Side-chain changes in a minibinder against a DUF2283 protein

The target was a DUF2283 domain-containing protein from Actinomycetes: MAIWFRTCYEDEDLWLYFEVDDEGRVTRQVELRREDSKPVTAASLEEVLQLRNNADLAAMGRYEGQYGVLAEGTAEGWQGQPQACEIPAEDFEKRWVEARRVLVDSR

The starting design was a helical minibinder of 82 residues: MSLEEAKELLKEAERRFEEFERKGPKNASKEDVKEFIEKLEEIEVELEKLWQQNLKYRRPFALIYSIAEKMKVFLSEVEEAQ

The predicted pose of the binder on its target:
């Protein structure tokens, strides 16, 4: 079963939202500016892997420009991160959908 | 390593990546590309440990990892072009 959590990166004024699968891998990421909740990134491992499998270097760059760079890897130790707390899946999904809508439009 | 050192490594990695992109797969040295990938992978191992302990390293890690993966795609293009 997946888990969803939020943490805070005060140095860059960001709320960080992560979806993590059963193996501990980060599968979706949303970053919001804390002051006004403006989306900064909204990236998905599935999409990143599809672009890699297609070996389309330009498309990989365009994706990162539009949705940001996913912090790939495992989220081991996330409970110790600043203001970390588990959140309901539906709260993450609302953040994801809105961030993707905004970032598509800001291209 | 310090956060400032990580940012410097990232800036240099970005500069080298842009040079390879500009040169293109037909003109790039396969050996130079492989050497760059190896260096990137060494950097990303260290950054992975750091960001798991300190969130401020998250972005340098993500960007170095991304460059390494893009360079692996570029290497396959070099091998096909030459």
């Amino acid at each position: 079963m997946a888990i969803w959590f939020r943490t805070c990166y005060e140095d860059e004024d960001l709320w960080l939202y992560f979806e993590v699968d059963d193996e501990g891998r980060v599968t979706r990421q949303v970053e919001l500016r804390r002051e006004d909740s403006k989306p900064v990134t909204a990236a998905s491992l599935e999409e990143v892997l599809q672009l890699r499998n297609n070996a389309d270097l330009a498309a990989m760059g365009r994706y990162e420009g539009q949705y940001g760079v996913l912090a790939e890897g495992t989220a081991e130790g996330w409970q110790g991160q600043p203001q970390a707390c588990e959140i309901p899946a539906e709260d993450f999904e609302k953040r994801w959908v809105e961030a993707r809508r905004v970032l598509v439009d800001s291209r | 390593m310090s956060l400032e050192e990580a940012k410097e490594l990232l800036k240099e990695a970005e500069r080298r990546f842009e040079e390879f992109e500009r040169k293109g797969p037909k003109n790039a040295s396969k050996e130079d590309v492989k050497e760059f990938i190896e260096k990137l992978e060494e950097i990303e191992v260290e950054l992975e440990k750091l960001w798991q302990q300190n969130l401020k390293y998250r972005r340098p890690f993500a960007l170095i990892y991304s460059i390494a993966e893009k360079m692996k795609v570029f290497l396959s293009e070099v091998e096909e072009a030459q």

The site spanned strands, loops and a helical region of the target. The strands presented Y9, L16 and F18 beside the polar Q29 and E31, with the acidic D11 and E12 in a nearby loop. A long loop ran from V69 to P82, and the helical region offered A55, L57 and M60 along with the charged R52 and E64. The binder's third helix lay across this surface, with L55 at the strands and V73 and F74 at the helical end.

All structures here were predicted by computer, and every outcome was calculated from the modelled interface rather than measured. Each candidate was made from, and compared with, the best design up to that point, called the parent sequence.

1. K56H, near the start of the binder's third helix, was predicted to be tolerated, with no clear gain. Lysine had rested against target Y9, whereas histidine touched both Y9 and D11 and formed hydrogen bonds to them. The added contacts did not translate into an advantage, and the parent sequence kept K56.

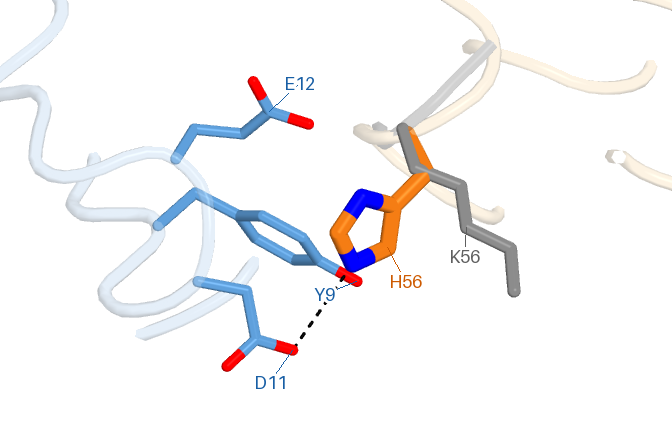
Binder mutation K56H beside target Y9, D11 and E12, with the old side chain in gray, the new one in orange and target residues in blue. In every panel, a dashed line is a polar contact in that particular model; the text goes by what most predictions agree on, which may be fewer bonds.

2. K70E, farther along the same helix, was predicted to be severely damaging. Lysine had laid its hydrocarbon stem against target L57 and M60 and made a salt bridge with E64. The candidate could not be placed reliably on the target, so its contacts were unknown, but repulsion between the new glutamate and target E64 was a plausible cause.

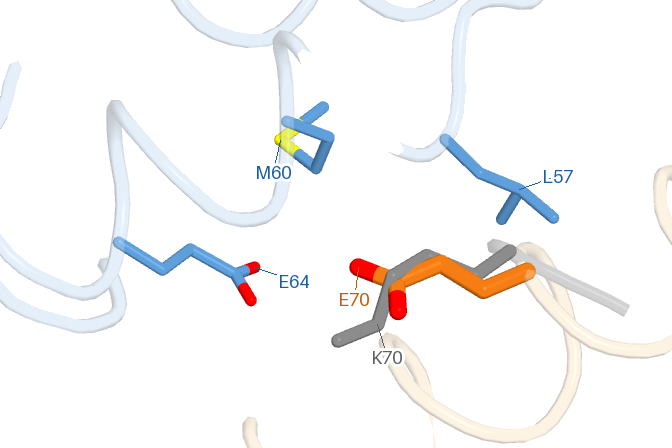
Binder mutation K70E with target L57, M60 and E64.

3. V73I left predicted binding essentially unchanged. Valine and isoleucine both met target A55, L57 and M60 from the third helix. This nonpolar patch apparently had room for an extra carbon without rewarding it, and valine stayed.

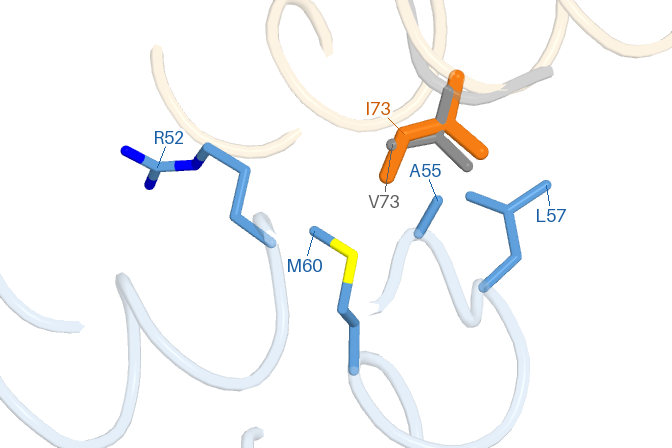
Binder mutation V73I near target R52, A55, L57 and M60.

4. With A62E, the design was expected to be a far weaker binder. Alanine, in the third helix, had sat against A71 of the target's long loop. No dependable model of the complex emerged for glutamate. A close fit between small nonpolar groups probably left neither the space nor the access to water that a longer, charged side chain needs.

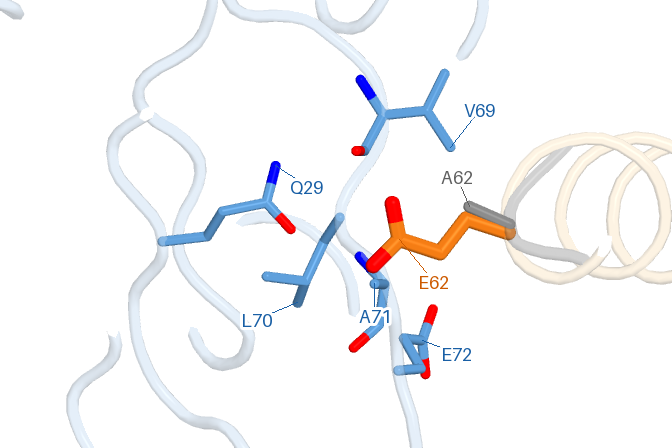
Binder mutation A62E, laid onto the earlier design's pose, with target Q29, V69, L70, A71 and E72.

5. L55I was predicted to improve binding. Leucine had contacted target Y9, L16 and Q81. Isoleucine kept Y9 and L16, reached T7, F18 and P82, and made a backbone hydrogen bond to Q81. Binder W51, in the second helix, also gained contact with target V26 and A75 and a backbone hydrogen bond to Q81. Branching closer to the backbone may have helped this whole end of the binder settle, so the benefit need not have come from the side chain's own contacts. L55I entered the parent sequence.

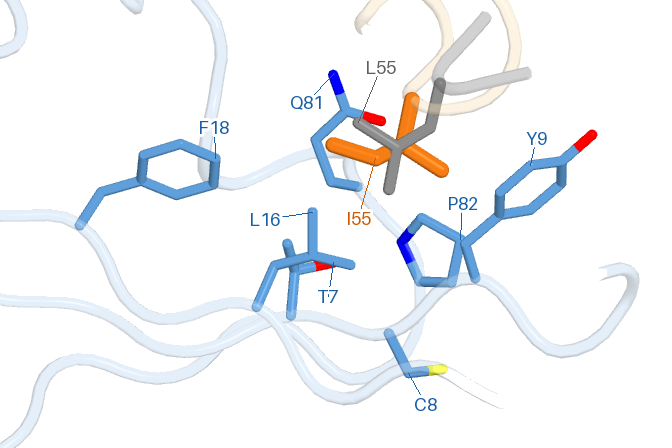
Binder mutation L55I among target T7, Y9, L16, F18, Q81 and P82.

6. K70W was predicted to impair binding greatly. Tryptophan still touched target L57 and M60, but the salt bridge to E64 was gone. Nearby, binder V73 lost target M60 and binder F74 lost target L57. Together with K70E, this suggested that the position favored lysine's combination of a slim nonpolar stem and a positive tip.

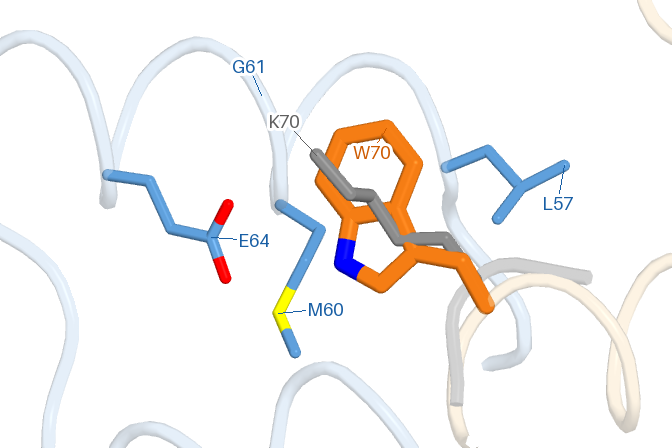
Binder mutation K70W with target L57, M60, G61 and E64.

7. The E69W candidate was predicted to bind more weakly. Glutamate, on the third helix, had formed a salt bridge with target R52. Tryptophan lay against R52 and spread onto A55, L57 and M60, while binder K70 lost its contact with M60. Farther away, binder E48 lost a hydrogen bond to the target T74 backbone, and binder W51 lost target A75. The large ring may have intruded on a patch its neighbors already occupied and shifted the binder.

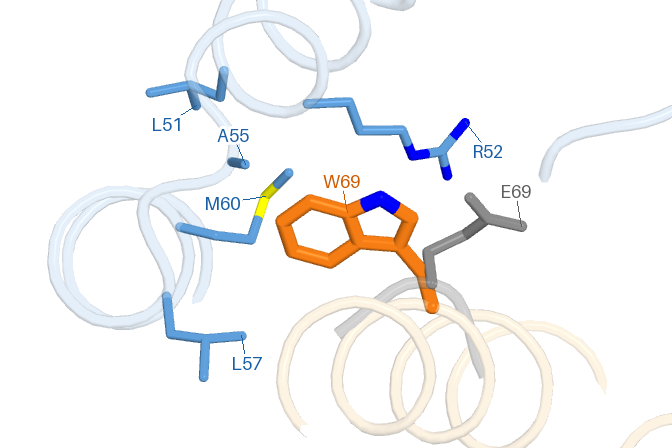
Binder mutation E69W beside target L51, R52, A55, L57 and M60.

8. Q52E, in the second helix, was predicted to be damaging. Glutamine had hydrogen-bonded to both the side chain and the backbone of target T74 and touched E76. Glutamate kept the side-chain bond and a backbone link to Q81 but lost the rest. Binder E48 also lost its bond to the T74 backbone, although binder I55 gained contact with target Q81. Unlike glutamine, a charged glutamate side chain cannot donate a hydrogen bond, and it was probably unwelcome near the acidic E76.

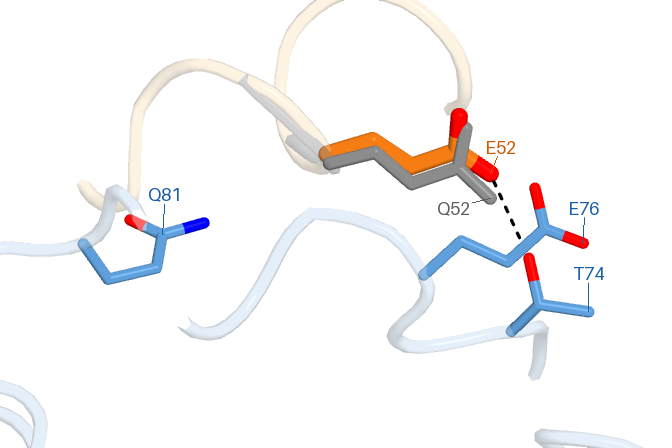
Binder mutation Q52E with target T74, E76 and Q81.

9. K56E was expected to give a weaker binder. Glutamate preserved the contact with target Y9 but placed a negative charge close to D11. Binder Q52 and I55 lost their backbone hydrogen bonds to target Q81, and I55 no longer reached target T7. Since histidine had been tolerated here, repulsion was a likelier explanation than the loss of lysine itself.

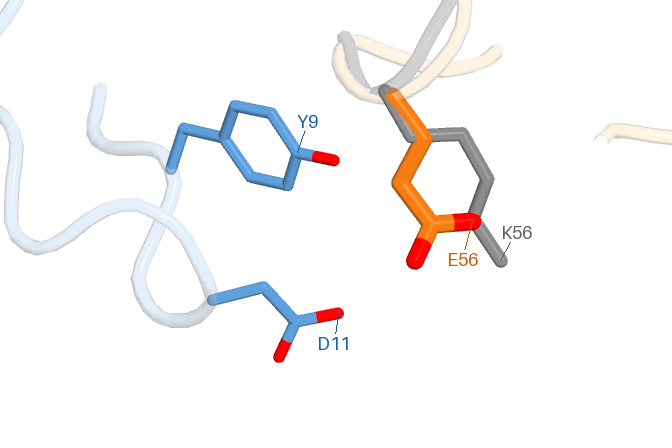
Binder mutation K56E next to target Y9 and D11.

10. E77Y, toward the end of the third helix, was predicted to be advantageous. Glutamate had only grazed target A55 and L57, whereas tyrosine lay against both and hydrogen-bonded to their backbone. A ring with a polar tip seemed well suited to this edge, where nonpolar side chains adjoined accessible backbone groups. The gain came despite the loss of a hydrogen bond from binder R58 to target Q29, and E77Y was carried forward with L55I.

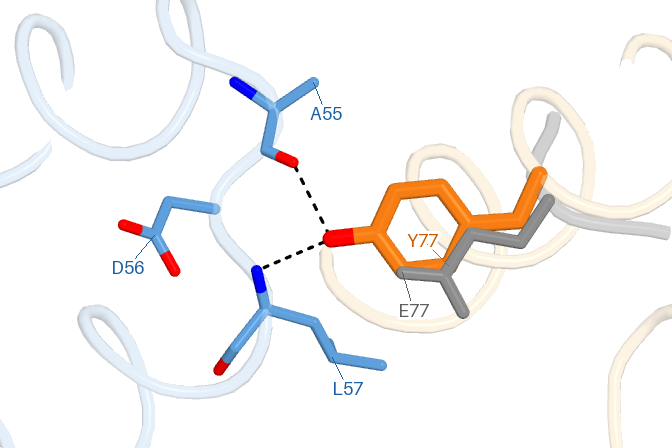
Binder mutation E77Y beside target A55, D56 and L57.

11. With R58Y, the design was predicted to bind more tightly. Arginine, early in the third helix, had contacted target L16 and A71 and formed a salt bridge with E31. Tyrosine kept L16 and A71, extended to Y9 and F18, and both touched and hydrogen-bonded to Q29 and E31. Its ring probably filled the nonpolar surface of the strands while its hydroxyl satisfied the polar residues alongside. Elsewhere, binder E48 gained a hydrogen bond to target T74, and binder W51 exchanged target V26 for G73 and T74. Binder I55 and K56 lost contact with target T7 and Y9, respectively. R58Y joined the parent sequence.

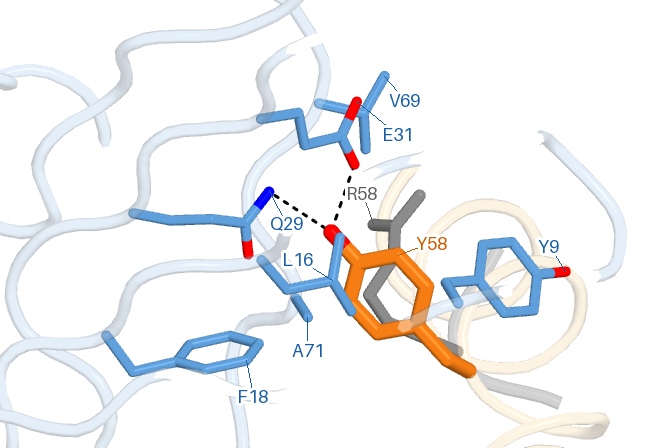
Binder mutation R58Y among target Y9, L16, F18, Q29, E31, V69 and A71.

12. L63P was predicted to impair binding. Leucine had leaned on target V69, which proline scarcely reached. Binder W51 lost target G73 and T74, though binder K56 regained target Y9. Proline lacks the backbone hydrogen that helical bonding requires, so distortion of the third helix may have added to the cost of the lost contact.

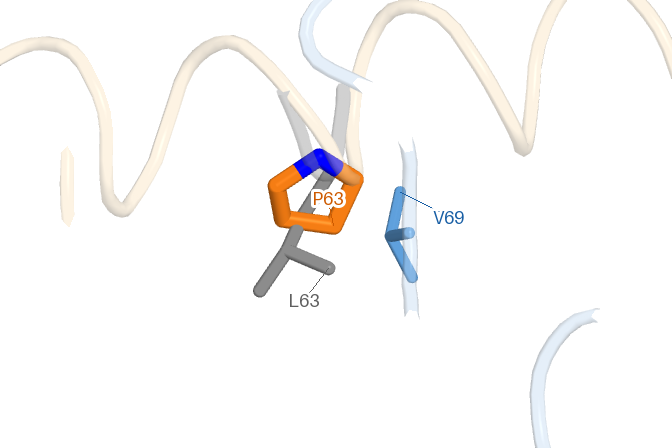
Binder mutation L63P opposite target V69.

13. F74W was predicted to be tolerated but brought no benefit. Either aromatic ring reached from the third helix to target L57, and with tryptophan present, binder K70 lost contact with target M60. The larger ring found no new partner, and phenylalanine was retained.

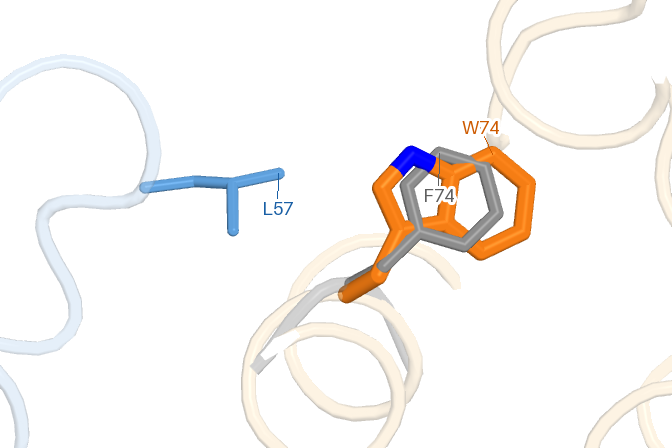
Binder mutation F74W with target L57.

14. The E48Y candidate was expected to be a weaker binder. From the second helix, tyrosine hydrogen-bonded to target T74 and its backbone, just as glutamate had. The losses fell on its neighbors: binder W51 parted from target G73 and T74, and binder Q52 lost a hydrogen bond to T74. Fitting in the ring may have disturbed the way this helix met the loop.

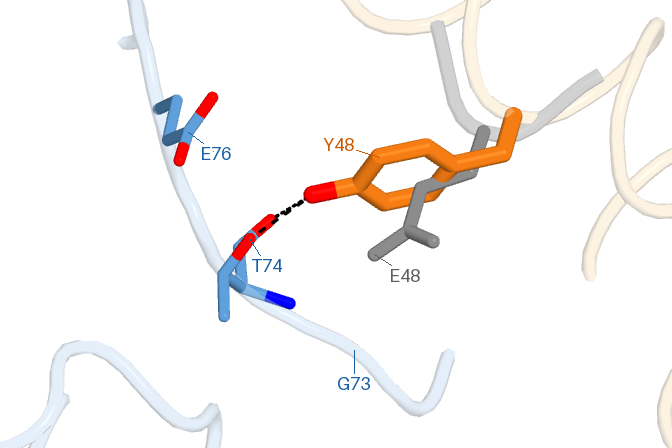
Binder mutation E48Y near target G73, T74 and E76.

15. E69S was predicted to be neutral and was not adopted. Serine replaced glutamate's salt bridge and close contact with target R52 by a hydrogen bond to the same residue. The negative charge therefore seemed dispensable, which pointed to bulk, or the loss of any polar link to R52, as the trouble with E69W.

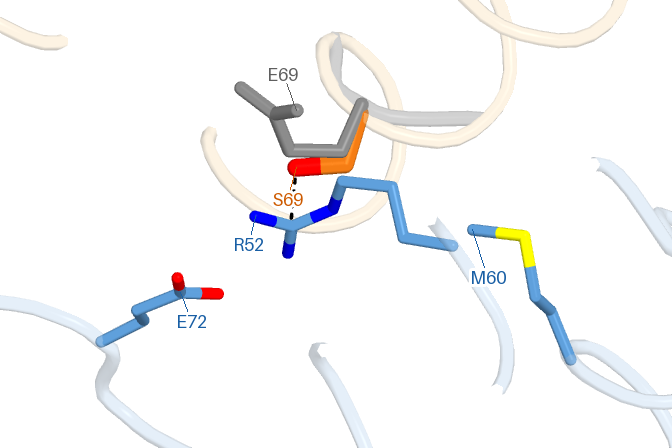
Binder mutation E69S with target R52, M60 and E72.

16. I55A made little difference to predicted binding. Alanine still touched target Q81 and P82 but gave up Y9, L16 and the backbone hydrogen bond to Q81. Binder E48 and Q52 also lost hydrogen bonds to the target loop, while binder W51 gained target F18. The contacts did not readily explain so mild a result, though binder Y58 now also covered target Y9 and L16. Isoleucine remained in the parent sequence.

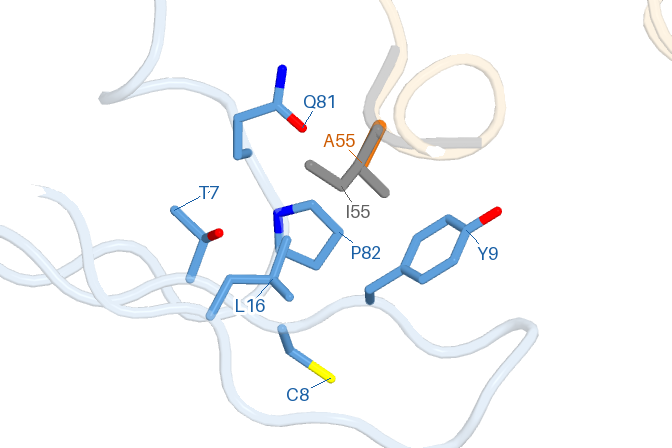
Binder mutation I55A among target T7, Y9, L16, Q81 and P82.

17. N54T, in the loop between the second and third helices, was predicted to be tolerated, without improving on the parent sequence. Both side chains merely brushed target Q81. Binder W51 gained contact with target F18, and binder Q52 lost its backbone hydrogen bond to Q81. The position appeared peripheral, and asparagine stayed.

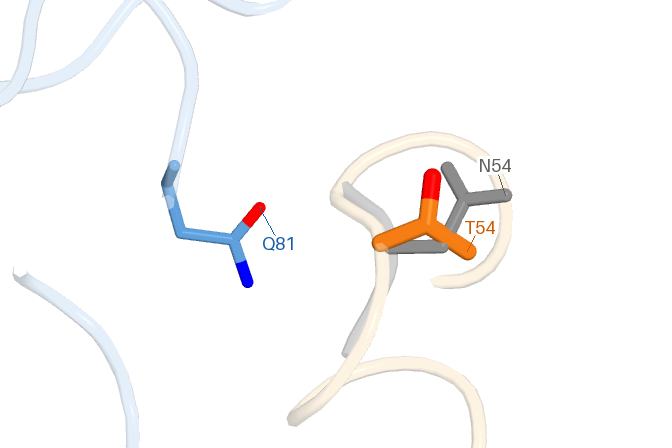
Binder mutation N54T near target Q81.

18. The Y65F candidate was expected to bind about as well as the parent sequence. Both rings, midway along the third helix, lay against target E72, which suggested that the hydroxyl contributed little. Tyrosine was kept.

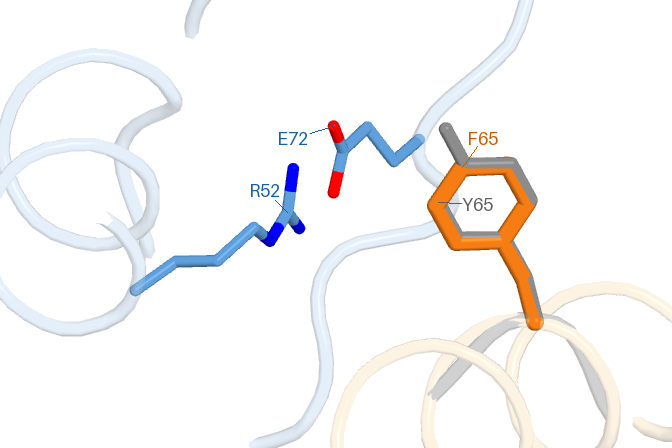
Binder mutation Y65F beside target R52 and E72.

The best design overall carried L55I + R58Y + E77Y and was predicted to bind far more tightly than the start, with a confidently modelled interface: MSLEEAKELLKEAERRFEEFERKGPKNASKEDVKEFIEKLEEIEVELEKLWQQNIKYYRPFALIYSIAEKMKVFLSYVEEAQ

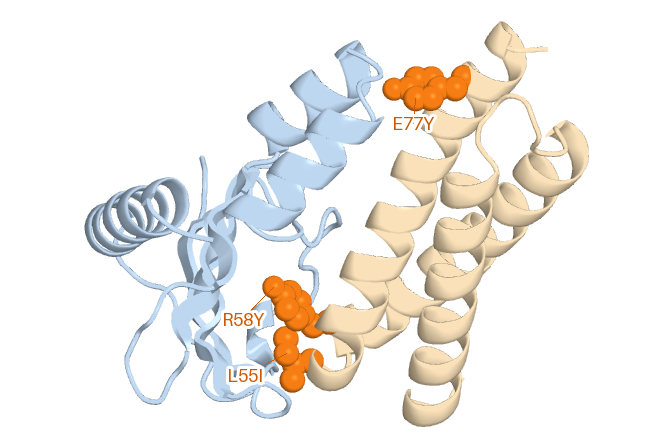
The whole final complex, with the target in pale blue, the binder in pale orange and the side chains that differ from the start as orange spheres.

The predictions favored a binder whose third helix spanned the site, with tyrosine at 58 against the target's strands and at 77 against target A55 and L57. Both combined ring contacts with hydrogen bonds. Between them, the preferred residues were a small alanine at 62, a helix-compatible leucine at 63 and a lysine at 70 that linked the target's nonpolar patch to E64. Nonpolar side chains at 73 and 74 covered that patch, with no gain from enlarging them. Isoleucine was favored over leucine at 55, although alanine was tolerated once both tyrosines were present. On the second helix, E48, W51 and Q52 held the target's long loop, while binder positions 54 and 65 accepted modest changes.

The predictions disfavored glutamate at binder positions 52, 56 and 70, each close to an acidic target residue, and at the apparently tight position 62. They also argued against proline at 63 and bulky rings at 48, 69 and 70. Introducing an aromatic ring was favored where it added both surface contact and new hydrogen bonds to the target.